Designing a minibinder against a subunit of DNA polymerase V

The target was the autoproteolytic subunit of DNA polymerase V from Chitinophaga, or possibly one domain of it. Polymerase V is an error-prone bacterial enzyme that copies past damaged DNA.

Target sequence: MRIVARQDGLQFYAIEETENLPLPYISTPVKAGFPSPAQDFMEEDIDLVAFLGMNKPSVYVVRVDGNSMQDEHVPDNSYLVVDRSLKPQPHDIVVAVLNGEFTVKTLVKSTAGWMLYPANAMYNPIIIREGDDFQVWGVVAQVIIDRKEMRKRH

Starting binder, a helical minibinder of 68 residues: EDLDALIAEGERLLEAGDLRGFARVFFRFNDAYSDAKRRGDPRSPERLRLGRAMIALNKRYDQQVAAR

The two are predicted to dock like this:
């Protein structure tokens, strides 16, 4: 991954065309109580790059700089897989541009138009008004959390 | 940076199929747009028109990316 921008407390990474990442994957249900023919397929691989959508040119990785983003739900040590080809739907987490500033919020539709809800319910929603320069830059498709780095911050 | 020039550069890059170059121009535009809004008239019709122009370019970018 290569960094392409740092703006508004976010780091944007472009994903270069890379090799596949086939990993062994167990497909047998955890609570299955009997042998399954799927055991012959347990040694098949999952391409993690394709599974996360990271092989698409429309996909970027976005990281929040530090813990200071008060209107973010995303843990500081997490990475957002953002897909610019997805059509935004209500309740998606989006990376949006509002009046020239990037933000990460939950997208909500109301009778008055689109609203941007902070992931932290303690903050007020942002109402998108007529005359605002608003666009959804991309939809958050995956959240990758580094549990070891989260633990170190405590 | 000059918002008109960034729009023209963005258009040229999309016509050439240079999607990575367009992404860099978009980030530069957004930064300059935010600065212009803070320093000038927050309701400037000229700036708002340029903002809408970049939104339209971004839609064209998304279409080209989805086609690949």
């Amino acid at each position: 991954m290569r960094i392409v921008a740092r703006q508004d407390g976010l780091q944007f990474y472009a994903i270069e065309e890379t090799e596949n990442l086939p990993l062994p994957y167990i497909s047998t249900p955890v609570k299955a109580g009997f042998p399954s023919p799927a055991q012959d397929f347990m040694e098949e691989d999952i391409d993690l790059v394709a599974f996360l959508g990271m092989n698409k040119p429309s996909v970027y990785v976005v990281r929040v700089d530090g813990n200071s983003m008060q209107d973010e739900h995303v843990p500081d040590n997490s990475y957002l897989v953002v897909d610019r080809s997805l059509k935004p739907q209500p309740h998606d987490i989006v990376v949006a541009v509002l009046n020239g500033e990037f933000t990460v919020k939950t997208l909500v539709k109301s009778t008055a138009g689109w609203m941007l809800y902070p992931a932290n319910a303690m903050y007020n929603p942002i109402i998108i008004r007529e005359g605002d320069d608003f666009q959804v830059w991309g939809v958050v498709a995956q959240v990758i959390i580094d549990r070891k780095e989260m633990r170190k911050r405590h | 940076e000059d918002l008109d020039a960034l729009i023209a550069e963005g258009e040229r890059l999309l016509e050439a199929g240079d999607l990575r170059g367009f992404a860099r121009v978009f980030f530069r535009f957004n930064d300059a747009y935010s600065d212009a809004k803070r320093r000038g008239d927050p309701r400037s019709p000229e700036r708002l028109r340029l903002g809408r122009a970049m939104i339209a370019l971004n839609k064209r970018y998304d279409q080209q990316v989805a086609a690949r």

The site was made of strands and neighbouring loops. The target's strands supplied hydrophobic side chains, including Val4, Phe12, Tyr60, Phe102 and Trp137, among polar ones such as Gln7, Glu101, Asp133 and Gln135. Its loops added Arg84, Asn99 and Gly100. The binder faced this surface with its second and third helices.

A script chose the mutations, and each mutant was built on and compared with the best design so far, the incumbent. All structures and changes in binding here were computed, and none was measured. Mutated residues always belong to the binder.

Mutant 1. Changing phenylalanine 22 to tyrosine, tyrosine 33 to lysine and arginine 39 to glutamine, all in helix 2, lowered computed binding. The mutant could not be placed on the target with confidence. Of the original residues, only Tyr33 had made steady contact, resting against the target's Asn99 and hydrogen bonding to Asp133. Lysine could in principle pair with that aspartate, but it lacks a flat ring for packing. Losing the ring may have mattered, though the other mutations could have disturbed the binder itself.

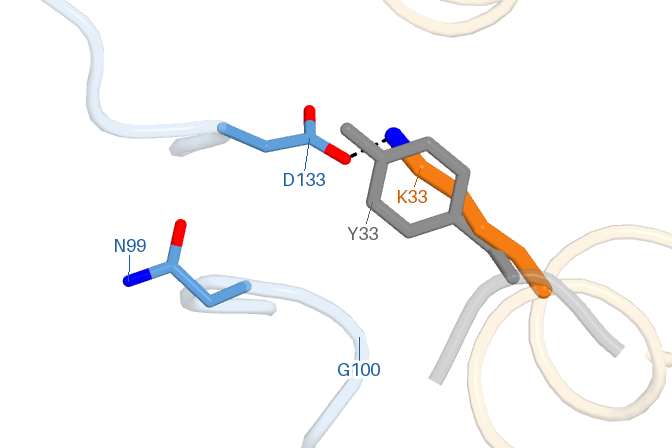
Tyrosine 33 to lysine beside the target's Asn99, Gly100 and Asp133, with the old side chain in gray, the new one in orange and target residues in blue. Throughout, dashed lines are the polar contacts of just the one model drawn; a bond that most other predictions lack is treated as absent in the text.

Mutant 2. With phenylalanine 27 to asparagine as its only change, this mutant ranked lower. From helix 2, Phe27 had nestled among the target's Val4, Ala5, Gln7, Phe12, Phe102 and Trp137, with a backbone hydrogen bond to Gln7. No reliable pose emerged with asparagine. A small polar amide probably could not fill this largely hydrophobic pocket.

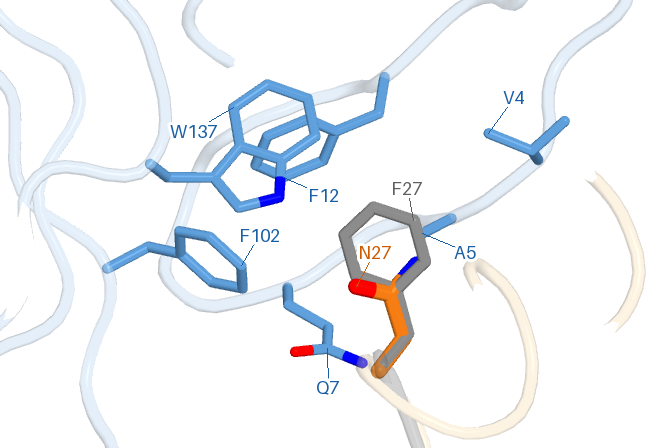
Phenylalanine 27 to asparagine, overlaid on the incumbent's pose, with the target's Val4, Phe12, Phe102 and Trp137.

Mutant 3. Computed binding went down when the same position was changed from phenylalanine 27 to aspartate, and the binder's placement was again uncertain. Aspartate gives up the ring as well, and it would bring a negative charge among the target's Phe12, Phe102 and Trp137. Taking a charge out of water without giving it a partner is usually costly.

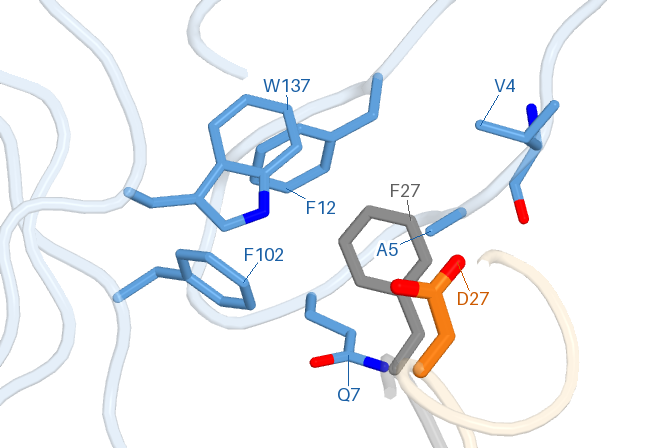
Phenylalanine 27 to aspartate, overlaid on the incumbent's pose, with the target's Val4, Phe12, Phe102 and Trp137.

Mutant 4. Phenylalanine 27 to tyrosine and aspartate 31 to glycine in helix 2, with isoleucine 55 to glutamate in helix 3, ranked below the incumbent. No convincing complex was predicted. Asp31 had only grazed the target's Gln7, and Ile55 its Phe134 and Gln135. Tyrosine keeps the ring at position 27 but adds a hydroxyl that the pocket may not accommodate. Glycine also tends to loosen a helix, so the loss could not be pinned on tyrosine.

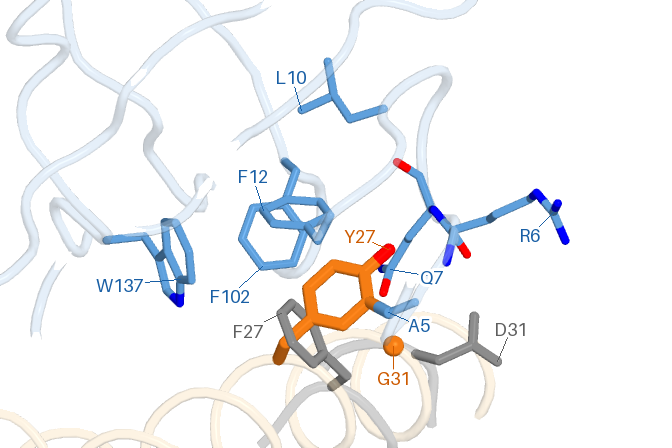
Phenylalanine 27 to tyrosine and aspartate 31 to glycine, near the target's Gln7, Phe12, Phe102 and Trp137.

Mutant 5. Combining asparagine 30 to leucine, tyrosine 33 to serine and serine 34 to proline sent computed binding down and left the pose unresolved. These helix 2 residues had faced the target's loop at Asn99 and Gly100. Asn30 had lain against Gly100 and Phe102 and hydrogen bonded to the Gly100 backbone, which a leucine side chain cannot do. Serine is far shorter than Tyr33, and proline tends to break a helix. Any of these could have been responsible.

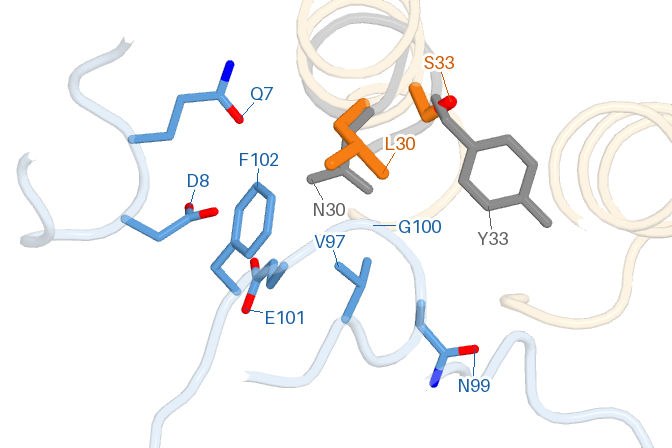
Asparagine 30 to leucine and tyrosine 33 to serine, overlaid on the incumbent's pose, with the target's Asn99, Gly100 and Phe102.

Mutant 6. Arginine 20 to leucine, aspartate 31 to alanine and lysine 37 to arginine, all in helix 2, raised computed binding greatly. Arg20 had brushed the target's Glu16, whereas Leu20 lightly met Arg2, Val4 and Ala14. Ala31 stayed at the fringe, near Gln7 and Gly100. Arg37 settled against Asn99, which lysine had scarcely reached. Leucine may have helped by removing a positive charge near the target's Arg2, and alanine favors a helix more than aspartate does. Still, these modest contacts did not fully explain so large a gain, and no mutation could be credited alone. This mutant became the incumbent.

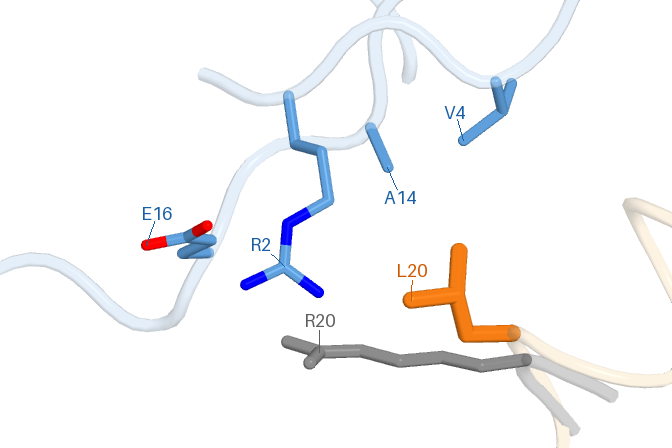
Arginine 20 to leucine, with the target's Arg2, Val4, Ala14 and Glu16.

Mutant 7. The next mutant carried leucine 20 to methionine, tyrosine 33 to glutamate and isoleucine 55 to methionine, and it ranked far lower. Met20 leaned on the target's Ala14, and Met55 remained peripheral. Glu33 gave up tyrosine's packing on Asn99 and Asp133 and its hydrogen bond to Asp133, only skimming Gly100. The binder's Arg43 gained a salt bridge to Asp133, but its Phe27 stopped packing against Gln7, and Asn30 and Ser34 against Gly100. An acid in place of a ring, close to a target aspartate, was a plausible cause, though it was not tested alone.

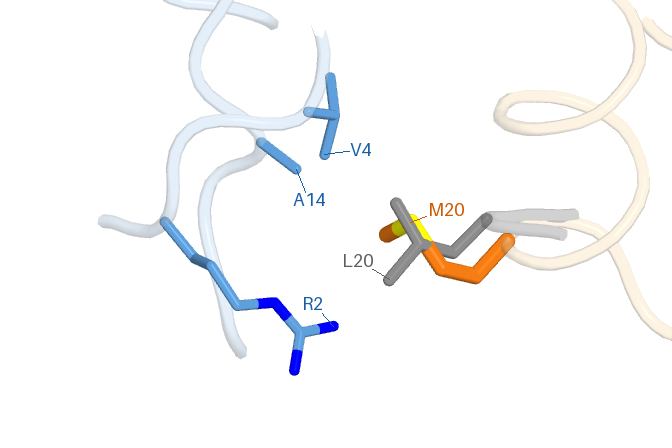
Leucine 20 to methionine, with the target's Arg2, Val4 and Ala14.

Mutant 8. Changing alanine 31 to serine left computed binding about level. Both small side chains made only glancing contact with the target's Gln7 and Gly100, so the added hydroxyl apparently had little to gain or disturb. The incumbent kept its alanine.

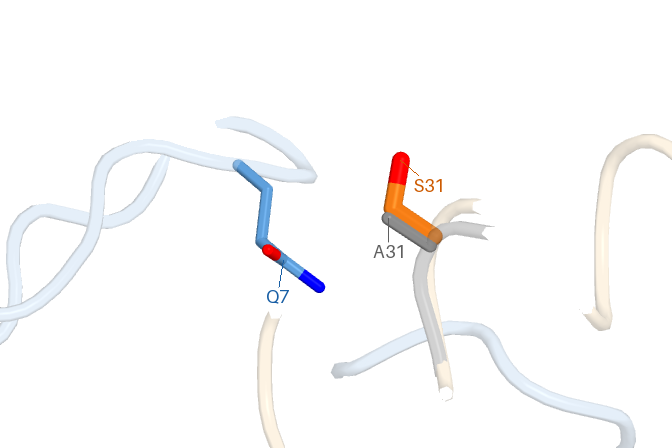
Alanine 31 to serine beside the target's Gln7.

Mutant 9. Computed binding fell sharply with phenylalanine 26 to glutamine. In helix 2, Phe26 had pressed against the target's Phe102, Gln135 and Trp137. Glutamine instead hydrogen bonded to Arg84 and Trp137. In helix 3, the binder's Tyr61 lost its hydrogen bond to the target's Tyr60 and Asp62 lost its salt bridge to Arg84, while Val65 picked up contact with Ser85. The new polar bonds apparently could not repay the loss of aromatic packing and the disruption nearby.

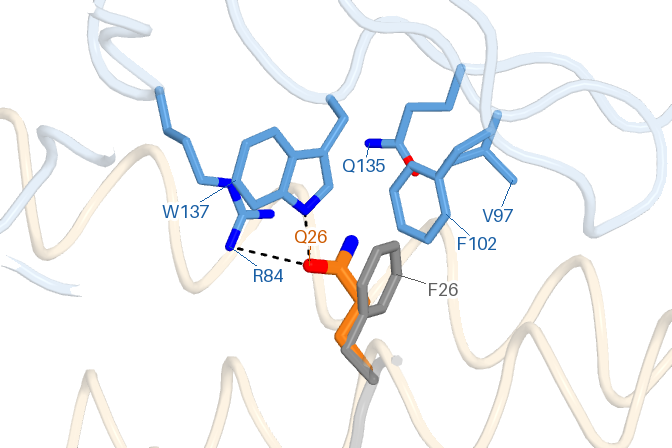
Phenylalanine 26 to glutamine, with the target's Arg84, Phe102, Gln135 and Trp137.

Mutant 10. Phenylalanine 26 to tryptophan, serine 34 to glutamate and tyrosine 61 to phenylalanine together ranked much lower, with no dependable pose. Tryptophan is aromatic but may have been too bulky for the space beside the target's Phe102 and Trp137. Ser34 had sat against Gly100 and hydrogen bonded to Glu101, so glutamate there risked crowding and charge repulsion. Phe61, in helix 3, lacked the hydroxyl for bonding to the target's Tyr60. These effects could not be separated.

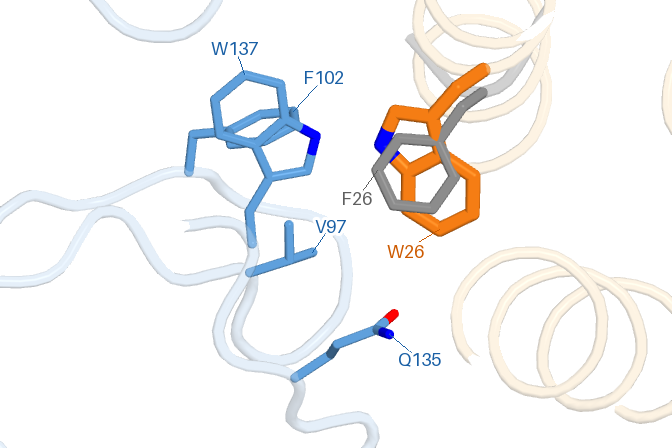
Phenylalanine 26 to tryptophan, with the target's Val97, Phe102, Gln135 and Trp137.

Mutant 11. Arginine 24 to isoleucine, phenylalanine 27 to glutamine and alanine 31 to leucine brought a large drop in computed binding. The model found no trustworthy placement. Arg24 had rested on the target's Val4, although near the like charge of Arg2, and leucine added bulk at the marginal position 31. The likeliest cause was the loss of Phe27 from its pocket, since polar replacements there had already ranked lower on their own.

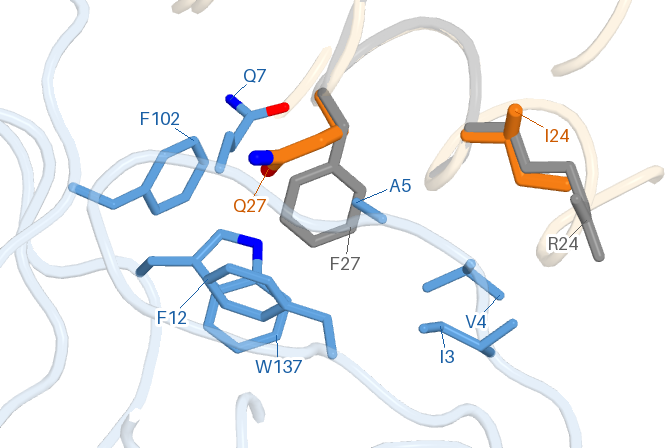
Phenylalanine 27 to glutamine and arginine 24 to isoleucine, overlaid on the incumbent's pose, with the target's Val4, Phe12, Phe102 and Trp137.

Mutant 12. With asparagine 30 to alanine, serine 34 to glutamate and arginine 37 to lysine, the design ranked far below the incumbent. Its position on the target was unclear. Alanine shortened a side chain that had lain against the target's Gly100 and Phe102, glutamate again brought an acid near Glu101, and lysine removed the flat guanidinium group of a residue that had packed on Asn99. All faced the same stretch of target, and they may have weakened the fit together.

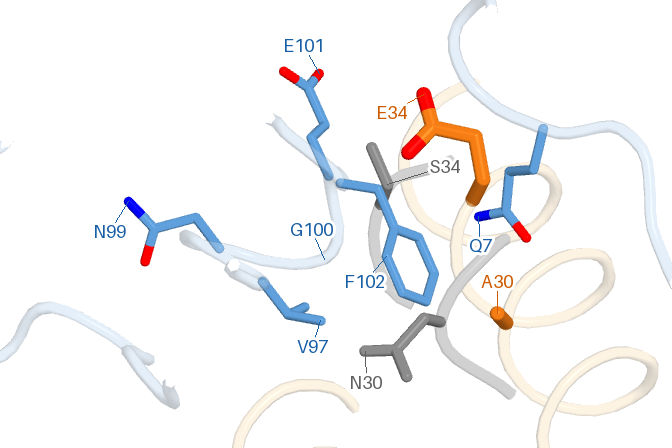
Asparagine 30 to alanine and serine 34 to glutamate, with the target's Asn99, Gly100, Glu101 and Phe102.

Mutant 13. Phenylalanine 26 to isoleucine, tyrosine 33 to serine and serine 34 to histidine cut computed binding heavily, and no clear pose remained. Isoleucine is hydrophobic, but its branched shape may not reproduce a flat ring against the target's Phe102 and Trp137. The mutant also gave up the tyrosine that had reached Asn99 and Asp133, and it put a larger residue opposite Gly100. The blame could have been shared.

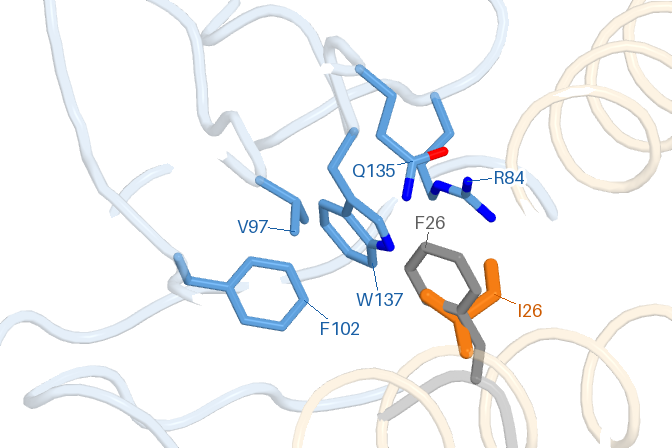
Phenylalanine 26 to isoleucine, with the target's Val97, Phe102, Gln135 and Trp137.

Mutant 14. A mutant with phenylalanine 27 to aspartate, serine 34 to glutamate and arginine 37 to glutamine ranked much lower and could not be positioned reliably. Aspartate in the hydrophobic pocket had already been unfavorable alone. The other mutations made helix 2 more negative near the target's Glu101 and Asp133, which may have added to the loss.

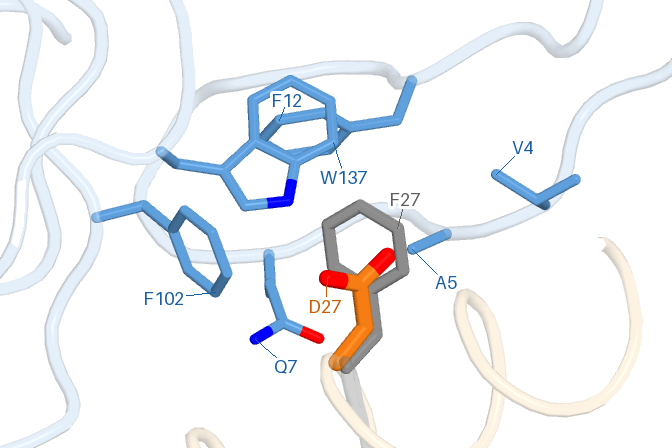
Phenylalanine 27 to aspartate, overlaid on the incumbent's pose, with the target's Ala5, Phe12, Phe102 and Trp137.

Mutant 15. The single mutation serine 34 to alanine raised computed binding. Alanine kept the packing against the target's Gly100 and dropped the hydrogen bond to Glu101, so that bond was evidently dispensable. A methyl group can sit close to a glycine, and alanine stabilizes helices better than serine. A preference for a small, helix-friendly residue would also fit the earlier losses with proline, glutamate and histidine, though those came with other mutations. This mutant took over as the incumbent.

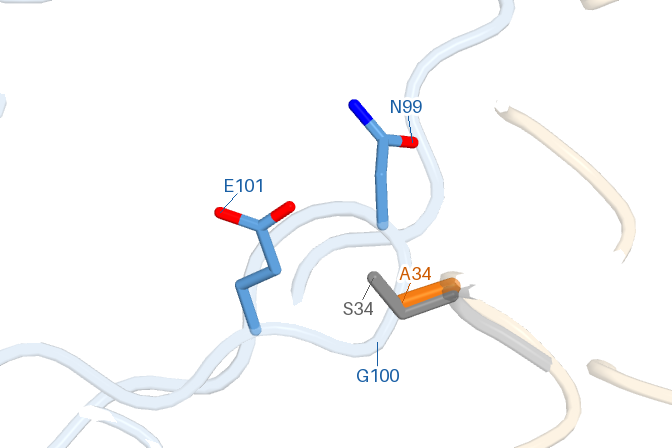
Serine 34 to alanine, with the target's Asn99, Gly100 and Glu101.

Mutant 16. Alanine 23 to methionine in helix 2, with arginine 47 to glutamine and asparagine 58 to aspartate in helix 3, ranked higher. Ala23 had hardly reached the target's Val4 and Tyr60, while the longer Met23 packed against both and against Trp137. Asp58 turned a hydrogen bond with Arg84 into a salt bridge and also bonded to Gln135. Gln47 made no lasting contact, where arginine had skimmed Asp133. Elsewhere, the binder's Arg37 gained hydrogen bonds to Asn99 and the Gly131 backbone, and its Tyr61 stopped packing on Arg84. Fuller hydrophobic packing and charge pairing were both plausible contributors, but neither was isolated. All these mutations were kept.

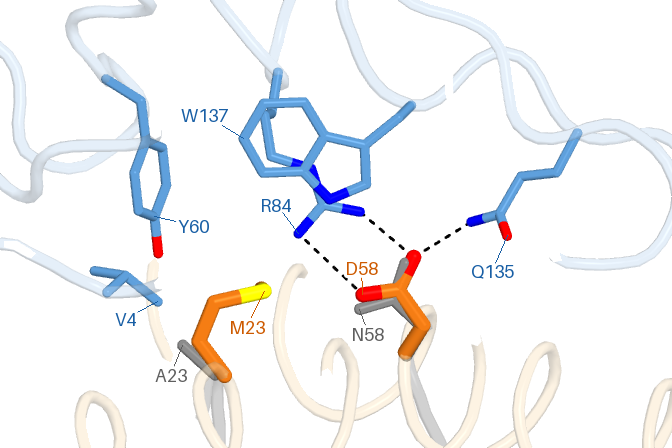
Alanine 23 to methionine and asparagine 58 to aspartate, with the target's Val4, Tyr60, Arg84, Gln135 and Trp137.

Mutant 16 was the best design overall. It ranked far above the start and had a confidently predicted interface. It carried Leu20, Ala31 and Arg37 from mutant 6, Ala34 from mutant 15, and its own Met23, Gln47 and Asp58.

Final binder: EDLDALIAEGERLLEAGDLLGFMRVFFRFNAAYADARRRGDPRSPEQLRLGRAMIALDKRYDQQVAAR

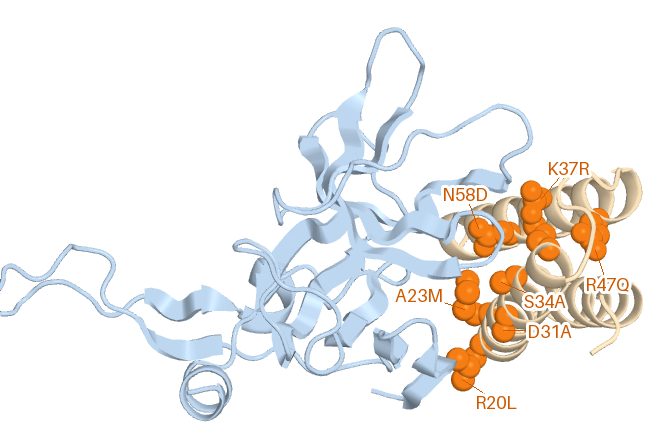
The whole final complex, with the target in pale blue, the binder in pale orange and the side chains that differ from the start as orange spheres.

For this target, the predictions favored a hydrophobic center on helix 2. The firmest evidence was for the binder's Phe26 and Phe27, set against the target's Phe102 and Trp137, with Phe27 also reaching Val4 and Phe12. Met23 extended that patch toward Tyr60, and Leu20 sat at its edge, although both arrived in combinations.

Along the target's loop, the predictions favored a small alanine at binder position 34 opposite Gly100. The best design also held Asn30 against Gly100 and Phe102, and Tyr33 and Arg37 against Asn99. Position 31 accepted alanine or serine about equally. Around the rim, charges met their opposites: the binder's Asp58 and Asp62 paired with the target's Arg84, and its Arg38 with Glu101. The binder's Tyr61 added a hydrogen bond to Tyr60.

The predictions most clearly disfavored polar or charged replacements for the two phenylalanines. With less certainty, because the mutations came in groups, they also argued against other ring or branched shapes at those positions, losing Tyr33, placing bulk or an acid at position 34, and putting proline or glycine into helix 2.